Student: The target is a tetratricopeptide repeat protein from Rhodobacterales: MLRTLVRATAVFLVMALPAAAQDTGVDEEMQQIATAVEGLHEKAEAGNAKAAFYLSSLYHVGMFVSPDRQKAIDYLQAASDGGDPDGQYYLGLHHINGVDMERDVEAGTELIRAAAEAGHHAAKIAVEQHLDK

The starting binder is a nanobody, numbered sequentially along its chain: QVQLVESGGGSVQPGESLRLSCQASGRIFRFFYMAWYRQAPGKQRELVARISLFGNTEYGDSAWGRFTISRDNTRNTVYLQMTSLNVEDTAVYYCNGEDLGGGGGGGGDDYWGRGTQVTVSS

Predicted starting complex, target first:
Amino acid sequence: MLRTLVRATAVFLVMALPAAAQDTGVDEEMQQIATAVEGLHEKAEAGNAKAAFYLSSLYHVGMFVSPDRQKAIDYLQAASDGGDPDGQYYLGLHHINGVDMERDVEAGTELIRAAAEAGHHAAKIAVEQHLDK
Amino acid sequence: QVQLVESGGGSVQPGESLRLSCQASGRIFRFFYMAWYRQAPGKQRELVARISLFGNTEYGDSAWGRFTISRDNTRNTVYLQMTSLNVEDTAVYYCNGEDLGGGGGGGGDDYWGRGTQVTVSS
């Protein structure tokens, strides 16, 4: 089961080699993306909360990196801890809905309020319509 | 080296519209957190609009309801559509980008265009 998925990944890698040999413009863009992803990791590890939130999203959907649920959650936590309003909002939703973690409505509500206080637009709407009736 | 080049500025009459463009070159644009700022003579530079990597937008008080920021990652361009312009909108408009993929934790990843003049007068 898991080995079938690993083989599908290997097939993807093989198909990428011919494309790289055919187009130097595509090669340059892929190199720039790889460098940018490395830079994004460096910024997040240095405490940049915006970068941490962006990495959380990349690992969640598998864009430019292999999807990794645990890394997505870890970077989302780092983004929220660093005060990124998007990070606080989405981590709050994870807590409220029990997505990839034990459901905790109180913890999630506190995070959404923090995001709203930081100016997050969707969080302000959520507070006005659902939390502070 | 990253360059941000604004265009679309000019002189218009009150009530008219303008669309500003900012083209980024050098690095992968989709990793940029983009913004428009403006500075009128004798005033401090102020935020007009900001757009995240995922398209989430924020607006300064002066722009709310009249201006729209957008981005086209395939053309490495951010836009500012300005409507219902008035004389108070006269300013130099600056494109700003923060390169989140630039690496390191320090400065040098924050880029500014040279600005484009918008003049609203009758």

Where does it sit?

Tutor: Mainly on helices, where the target offers nonpolar Ala36, Val37 and Leu40, aromatic Tyr54, and charged Lys43 and Lys50. Nothing here is measured: structures and binding effects are all model predictions. Each mutant is compared with the baseline, the best design so far.

Student: Take L53Y in CDR2 and L100I in CDR3. The leucines touch target Tyr54 and Lys50, respectively. Would binding be weaker or stronger?

Tutor: Probably neither, so the baseline stays. The pose shifts, bringing the tyrosine to target Met63 and the isoleucine to target Ala36. Gains and losses may cancel.

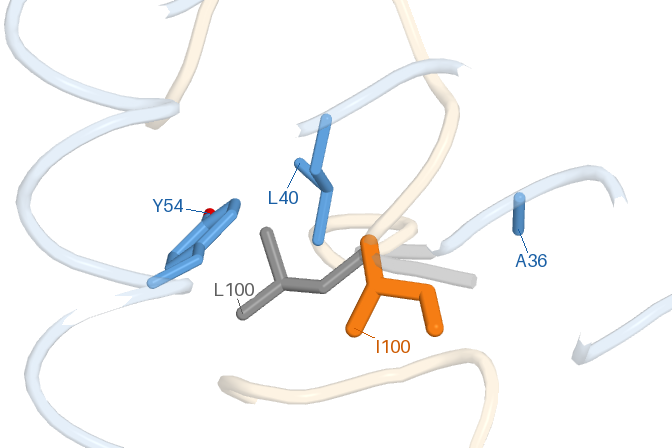
L100I near target Ala36, Leu40 and Tyr54, with the old side chain gray, the new orange and target residues blue. In every panel, a dashed line is a polar contact in that particular model; the discussion ignores those that don't recur across predictions.

Student: With E58L and G104A, CDR2's Glu58 has no steady contact, while CDR3's Gly104 backbone hydrogen-bonds to target Glu42. Should this bind worse?

Tutor: No, it is predicted to bind far better and becomes the baseline. Leu58 nestles against target Pro85, Ala118, Gly119 and His120, and Ala104 rests on target Glu42. Binder Asn56 and Thr57 also gain hydrogen bonds. Covering a largely nonpolar patch plausibly helps, though neither edit is isolated.

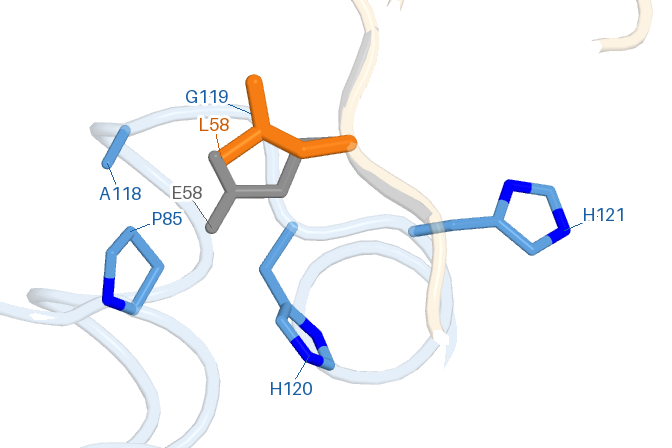
E58L beside target Pro85, Ala118, Gly119, His120 and His121.

Student: Tell me if L53Y with T57Y compromises binding. Leu53 touches target Tyr54, and Thr57 shares a backbone hydrogen bond with target His121.

Tutor: Yes, severely, by prediction, and no reliable pose emerges. L53Y was tolerated in another pairing, so I suspect the edit at 57.

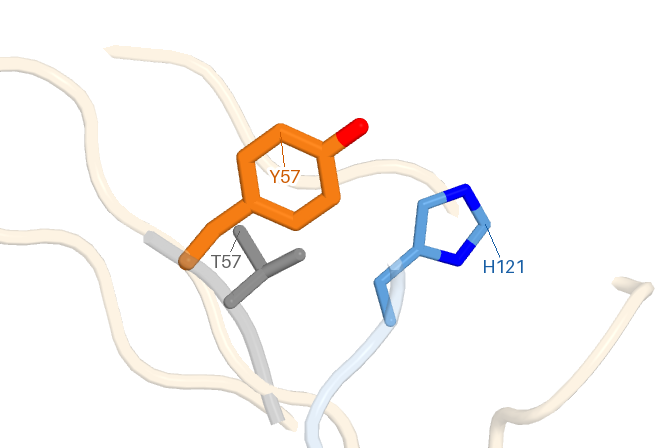
T57Y with target His121.

Student: T57P and L100A change that same threonine and the leucine against target Lys50. Weaker or stronger?

Tutor: Much weaker, most likely, with no dependable pose. Proline lacks a backbone NH and alanine covers less surface; either could matter.

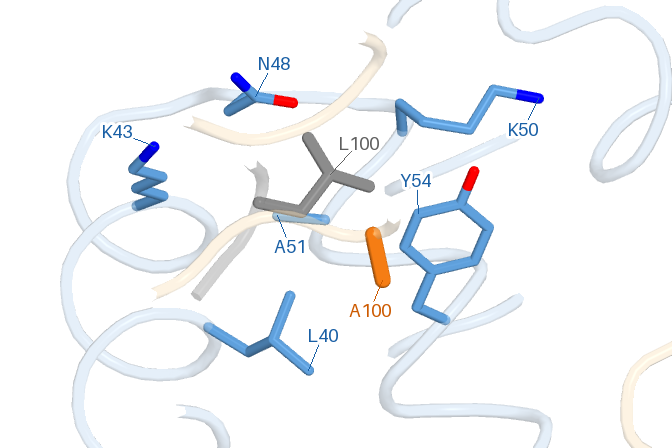
L100A near target Leu40, Lys50 and Tyr54.

Student: In CDR1, Phe31 contacts target Ala36, Val37, Leu40, Tyr54 and Phe64, while Tyr33 touches target Lys50 and hydrogen-bonds to Asp86. Should F31M with Y33R bind worse?

Tutor: Yes, far worse in the model, which cannot place it confidently. Methionine may fill the hydrophobic patch poorly, and arginine may repel the lysine.

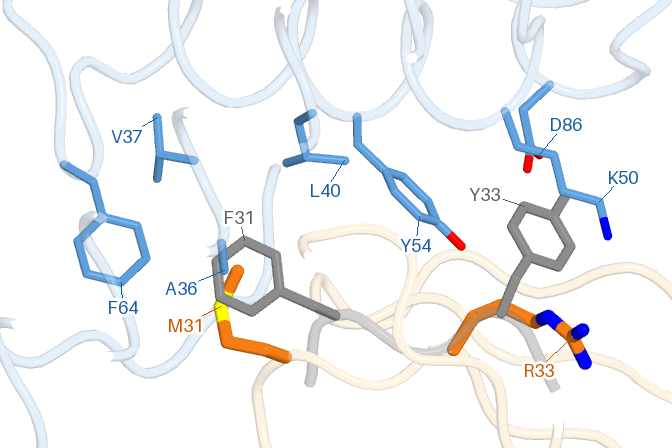
F31M and Y33R near target Leu40, Lys50, Phe64 and Asp86.

Student: Do T57S and E98N compromise binding? Thr57 pairs with target His121, and CDR3's Glu98 has a hydrogen bond to target Asn48 and a salt bridge to Lys50.

Tutor: Yes, a large loss is predicted, and the pose is uncertain. Neutral asparagine cannot keep the salt bridge, though the serine may contribute too.

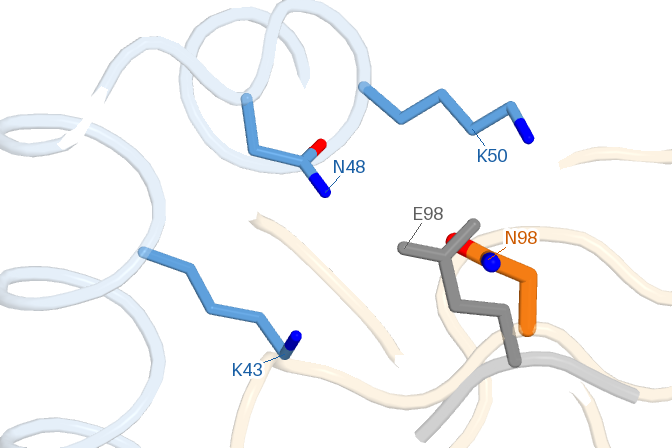
E98N near target Lys43, Asn48 and Lys50.

Student: L53F and L58D replace the leucines on target Tyr54 and the Pro85 patch. Weaker or stronger?

Tutor: Weaker, most likely. Phe53 reaches target Tyr54, Met63 and Phe64, but binder Phe31 and Phe54 lose that tyrosine. Asp58 hydrogen-bonds to the target's His121 backbone, probably a poor trade for leucine's packing.

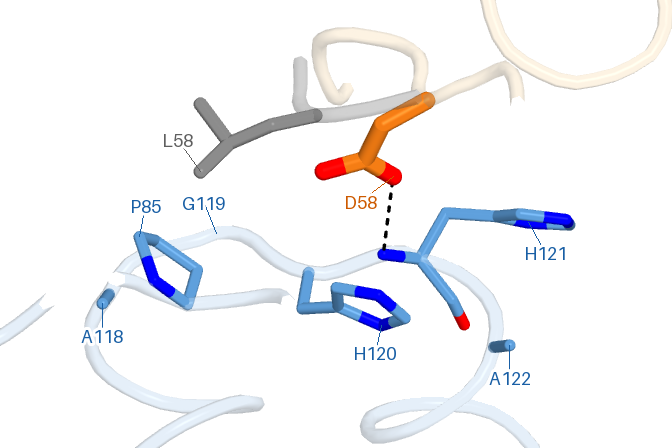
L58D beside target Pro85, Gly119 and His121.

Student: Should R30A with E98D bind worse? CDR1's Arg30 lies against target Phe64, and Glu98 holds target Asn48 and Lys50.

Tutor: Yes, far worse by prediction, without a trustworthy pose. Aspartate keeps the charge but may fall short, and alanine offers little packing.

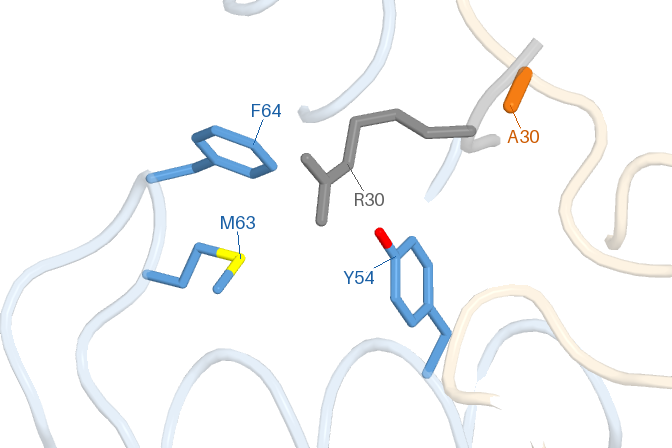
R30A near target Tyr54, Met63 and Phe64.

Student: Tell me if N56L with G101Y compromises binding. Asn56 touches target Asp86 and hydrogen-bonds to Tyr90; CDR3's Gly101 grazes the target helix from Thr35 to Leu40.

Tutor: Yes, the expected loss is large, and no pose is convincing. Leucine's side chain cannot hydrogen-bond, and tyrosine may crowd the helix.

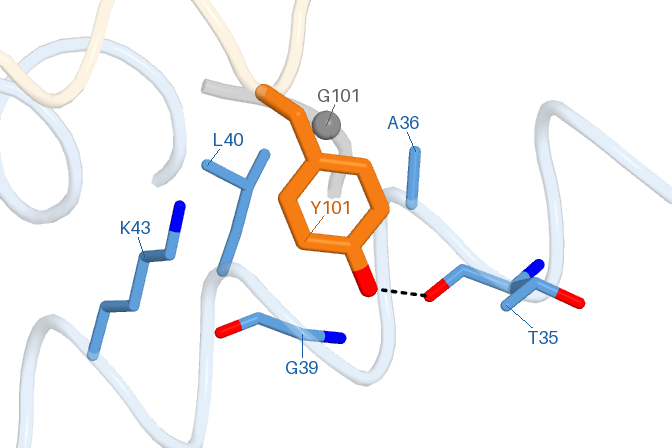
G101Y near target Thr35, Ala36, Gly39 and Leu40.

Student: F31Y and G103A alter the ring on the hydrophobic patch and a glycine skimming target Gly39, Glu42 and Lys43. Weaker or stronger?

Tutor: Much weaker, most likely. The pose moves: Tyr31 touches only target Ile33 and Phe64, and Ala103 brushes target Gln32 and Ala36. The hydroxyl may not suit that patch, or the loop may need glycine.

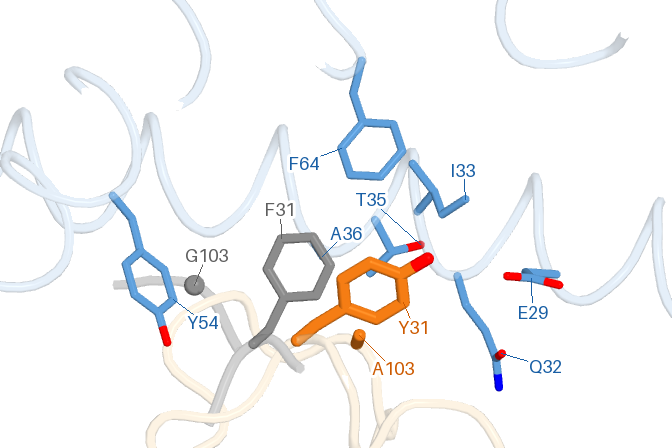
F31Y and G103A near target Gln32, Ile33, Ala36 and Phe64.

Student: Should F31L with G101R bind worse? Again, these replace the ring on target Leu40 and the glycine grazing that helix.

Tutor: Yes, far worse in the prediction, with no settled pose. Leucine may not reproduce the ring's fit, and arginine may lack room.

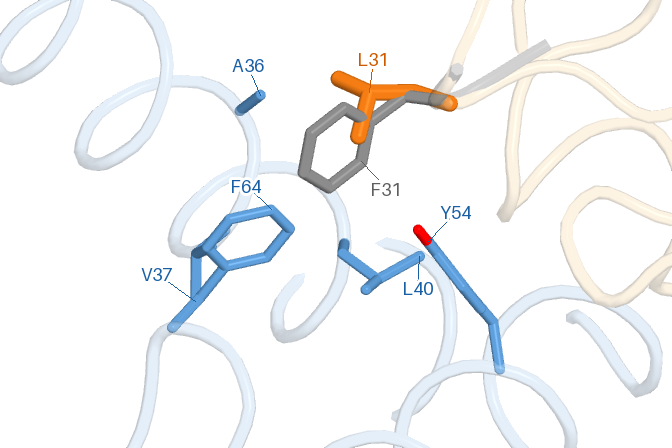
F31L near target Ala36, Val37, Leu40, Tyr54 and Phe64.

Student: Do R30M and L53S compromise binding? The old residues touch target Phe64 and Tyr54, respectively.

Tutor: No, they are predicted to strengthen it, and both carry forward. Met30 keeps the Phe64 contact and adds a backbone hydrogen bond to target Tyr54, which Ser53 still touches. Binder Leu100 reaches that tyrosine too, and binder Arg50 replaces Tyr33 as partner to target Asp86. Perhaps the small serine allows closer seating.

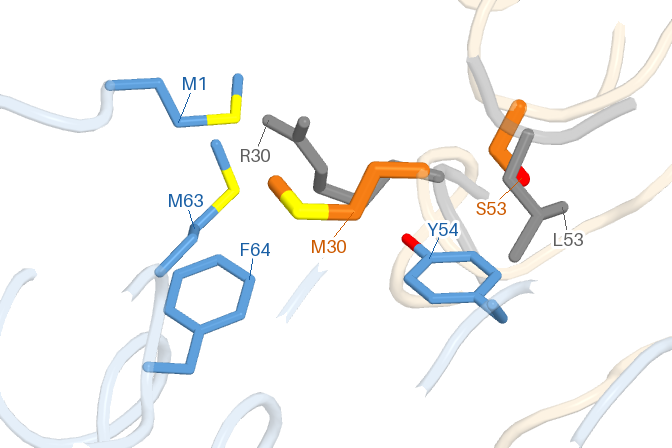
R30M and L53S near target Tyr54, Met63 and Phe64.

Student: For S52N and N56S in CDR2, Ser52 hardly reaches target Asp86, while Asn56 contacts target Asp86 and Tyr90. Weaker or stronger?

Tutor: Stronger, most likely, making this the baseline. Both new residues hydrogen-bond to target Asp86, Ser56 also bonds to target His120, and binder Tyr33 gains target Tyr54. The pair seems better placed to satisfy the carboxylate.

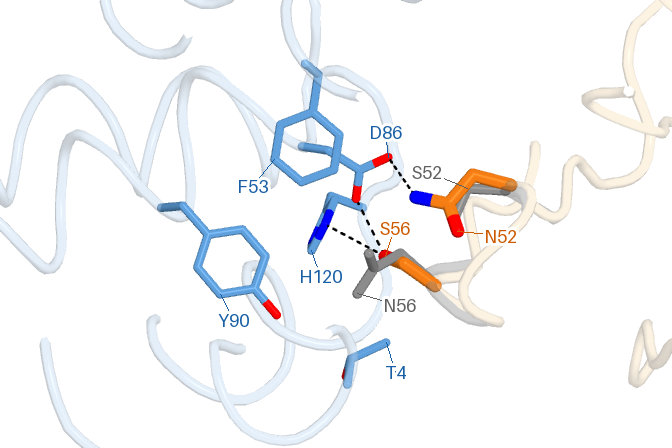
S52N and N56S near target Asp86, Tyr90 and His120.

Student: Should S56Y with L58E bind worse? Ser56 holds target Asp86 and His120, and Leu58 covers the Pro85 patch.

Tutor: Yes, far worse, as modelled. Tyr56 lies against target Phe53, Asp86 and Tyr90 without serine's hydrogen bonds. Glu58 brings negative charge near target Asp86, probably unfavorably, and binder Arg50 loses its salt bridges to target Asp84 and Asp86.

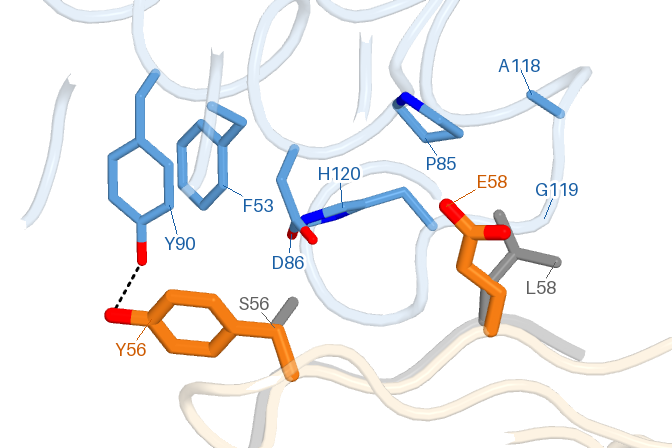
S56Y and L58E near target Phe53, Pro85, Asp86 and Tyr90.

Student: Tell me if S53N with A104G compromises binding. The old residues rest on target Tyr54 and Glu42, respectively.

Tutor: Yes, predicted binding falls. Asn53 keeps target Tyr54, but binder Tyr33 loses it, and Gly104 only brushes target Glu42 and Lys43. Either small packing loss could be responsible.

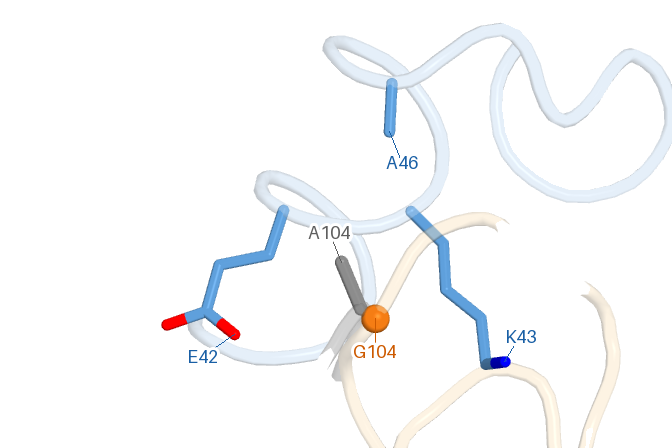
A104G near target Glu42, Lys43 and Ala46.

Student: With Y33I and G102E, Tyr33 touches target Lys50 and Tyr54, while Gly102 just reaches target Lys43. Weaker or stronger?

Tutor: Weaker, most likely. Ile33 retains only the lysine, and Glu102 forms no salt bridge with target Lys43. Losing the ring's reach is a plausible cause.

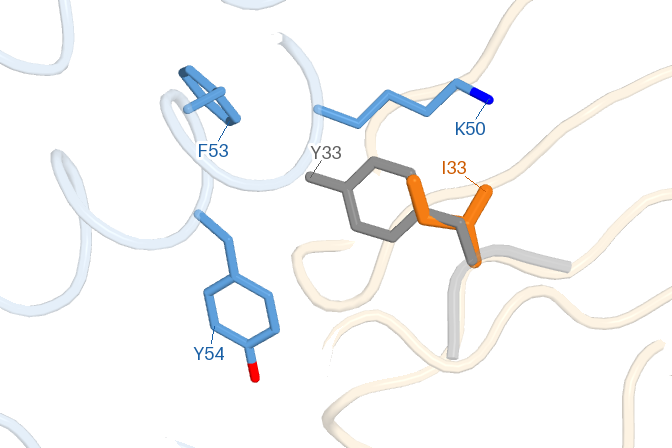
Y33I near target Lys50, Phe53 and Tyr54.

Student: Should M30R with L58E bind worse? Met30 contacts target Tyr54 and Phe64, and Leu58 covers the Pro85 patch.

Tutor: Yes, the prediction is worse. Arg30 preserves methionine's contacts, whereas Glu58 again approaches target Asp86 and binder Arg50 loses both salt bridges. That repetition points toward the glutamate.

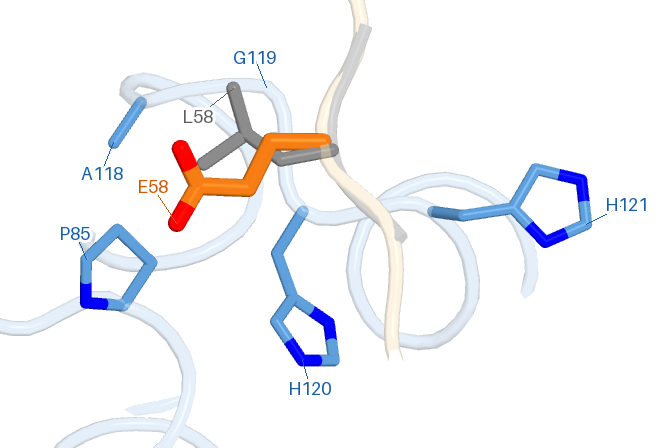
L58E beside target Pro85, Ala118, Gly119 and His120.

Student: Do F31L and F54R compromise binding? Phe31 fills the hydrophobic patch, and CDR2's Phe54 contacts target Phe53, Tyr54 and Ser57.

Tutor: Yes, heavily, by prediction, leaving no credible pose. Removing both rings probably costs too much packing.

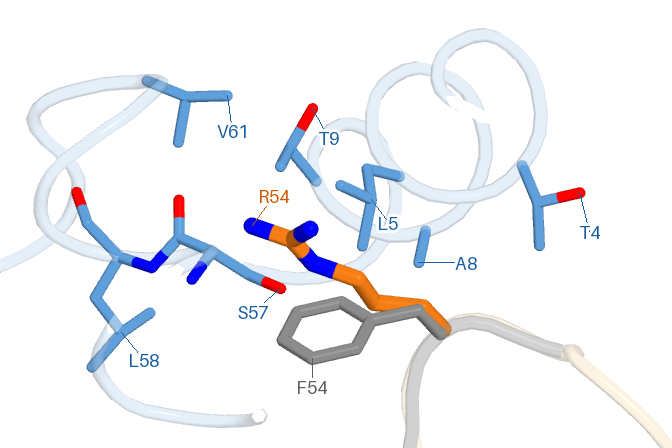
F54R near target Ser57, Leu58 and Val61.

Student: Which design comes out best?

Tutor: The one carrying R30M, S52N, L53S, N56S, E58L and G104A, with a confident modelled interface and far better predicted binding than the start: QVQLVESGGGSVQPGESLRLSCQASGRIFMFFYMAWYRQAPGKQRELVARINSFGSTLYGDSAWGRFTISRDNTRNTVYLQMTSLNVEDTAVYYCNGEDLGGGAGGGGDDYWGRGTQVTVSS

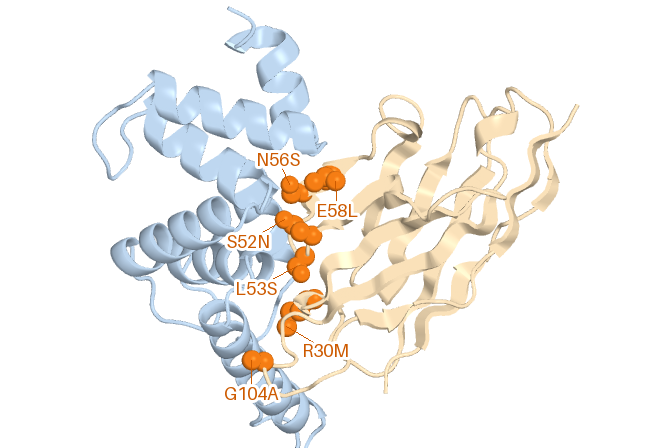
The final complex, with the target pale blue, the binder pale orange and side chains that differ from the start as orange spheres.

Student: So what does this target want?

Tutor: The predictions favor binder Phe31 on the patch around target Leu40, Tyr33 and Phe54 against target Tyr54, and hydrophobic Leu58 by target Pro85. They favor Asn52, Ser56 and Arg50 around target Asp86, Glu98 opposite target Lys50, and Thr57 pairing backbones with target His121. The best design also has methionine at 30, serine at 53 and alanine at 104. They disfavor replacing Phe31, acids at 58, and bulk at 56 or 101, though the edits come in pairs, so each residue's share remains an inference.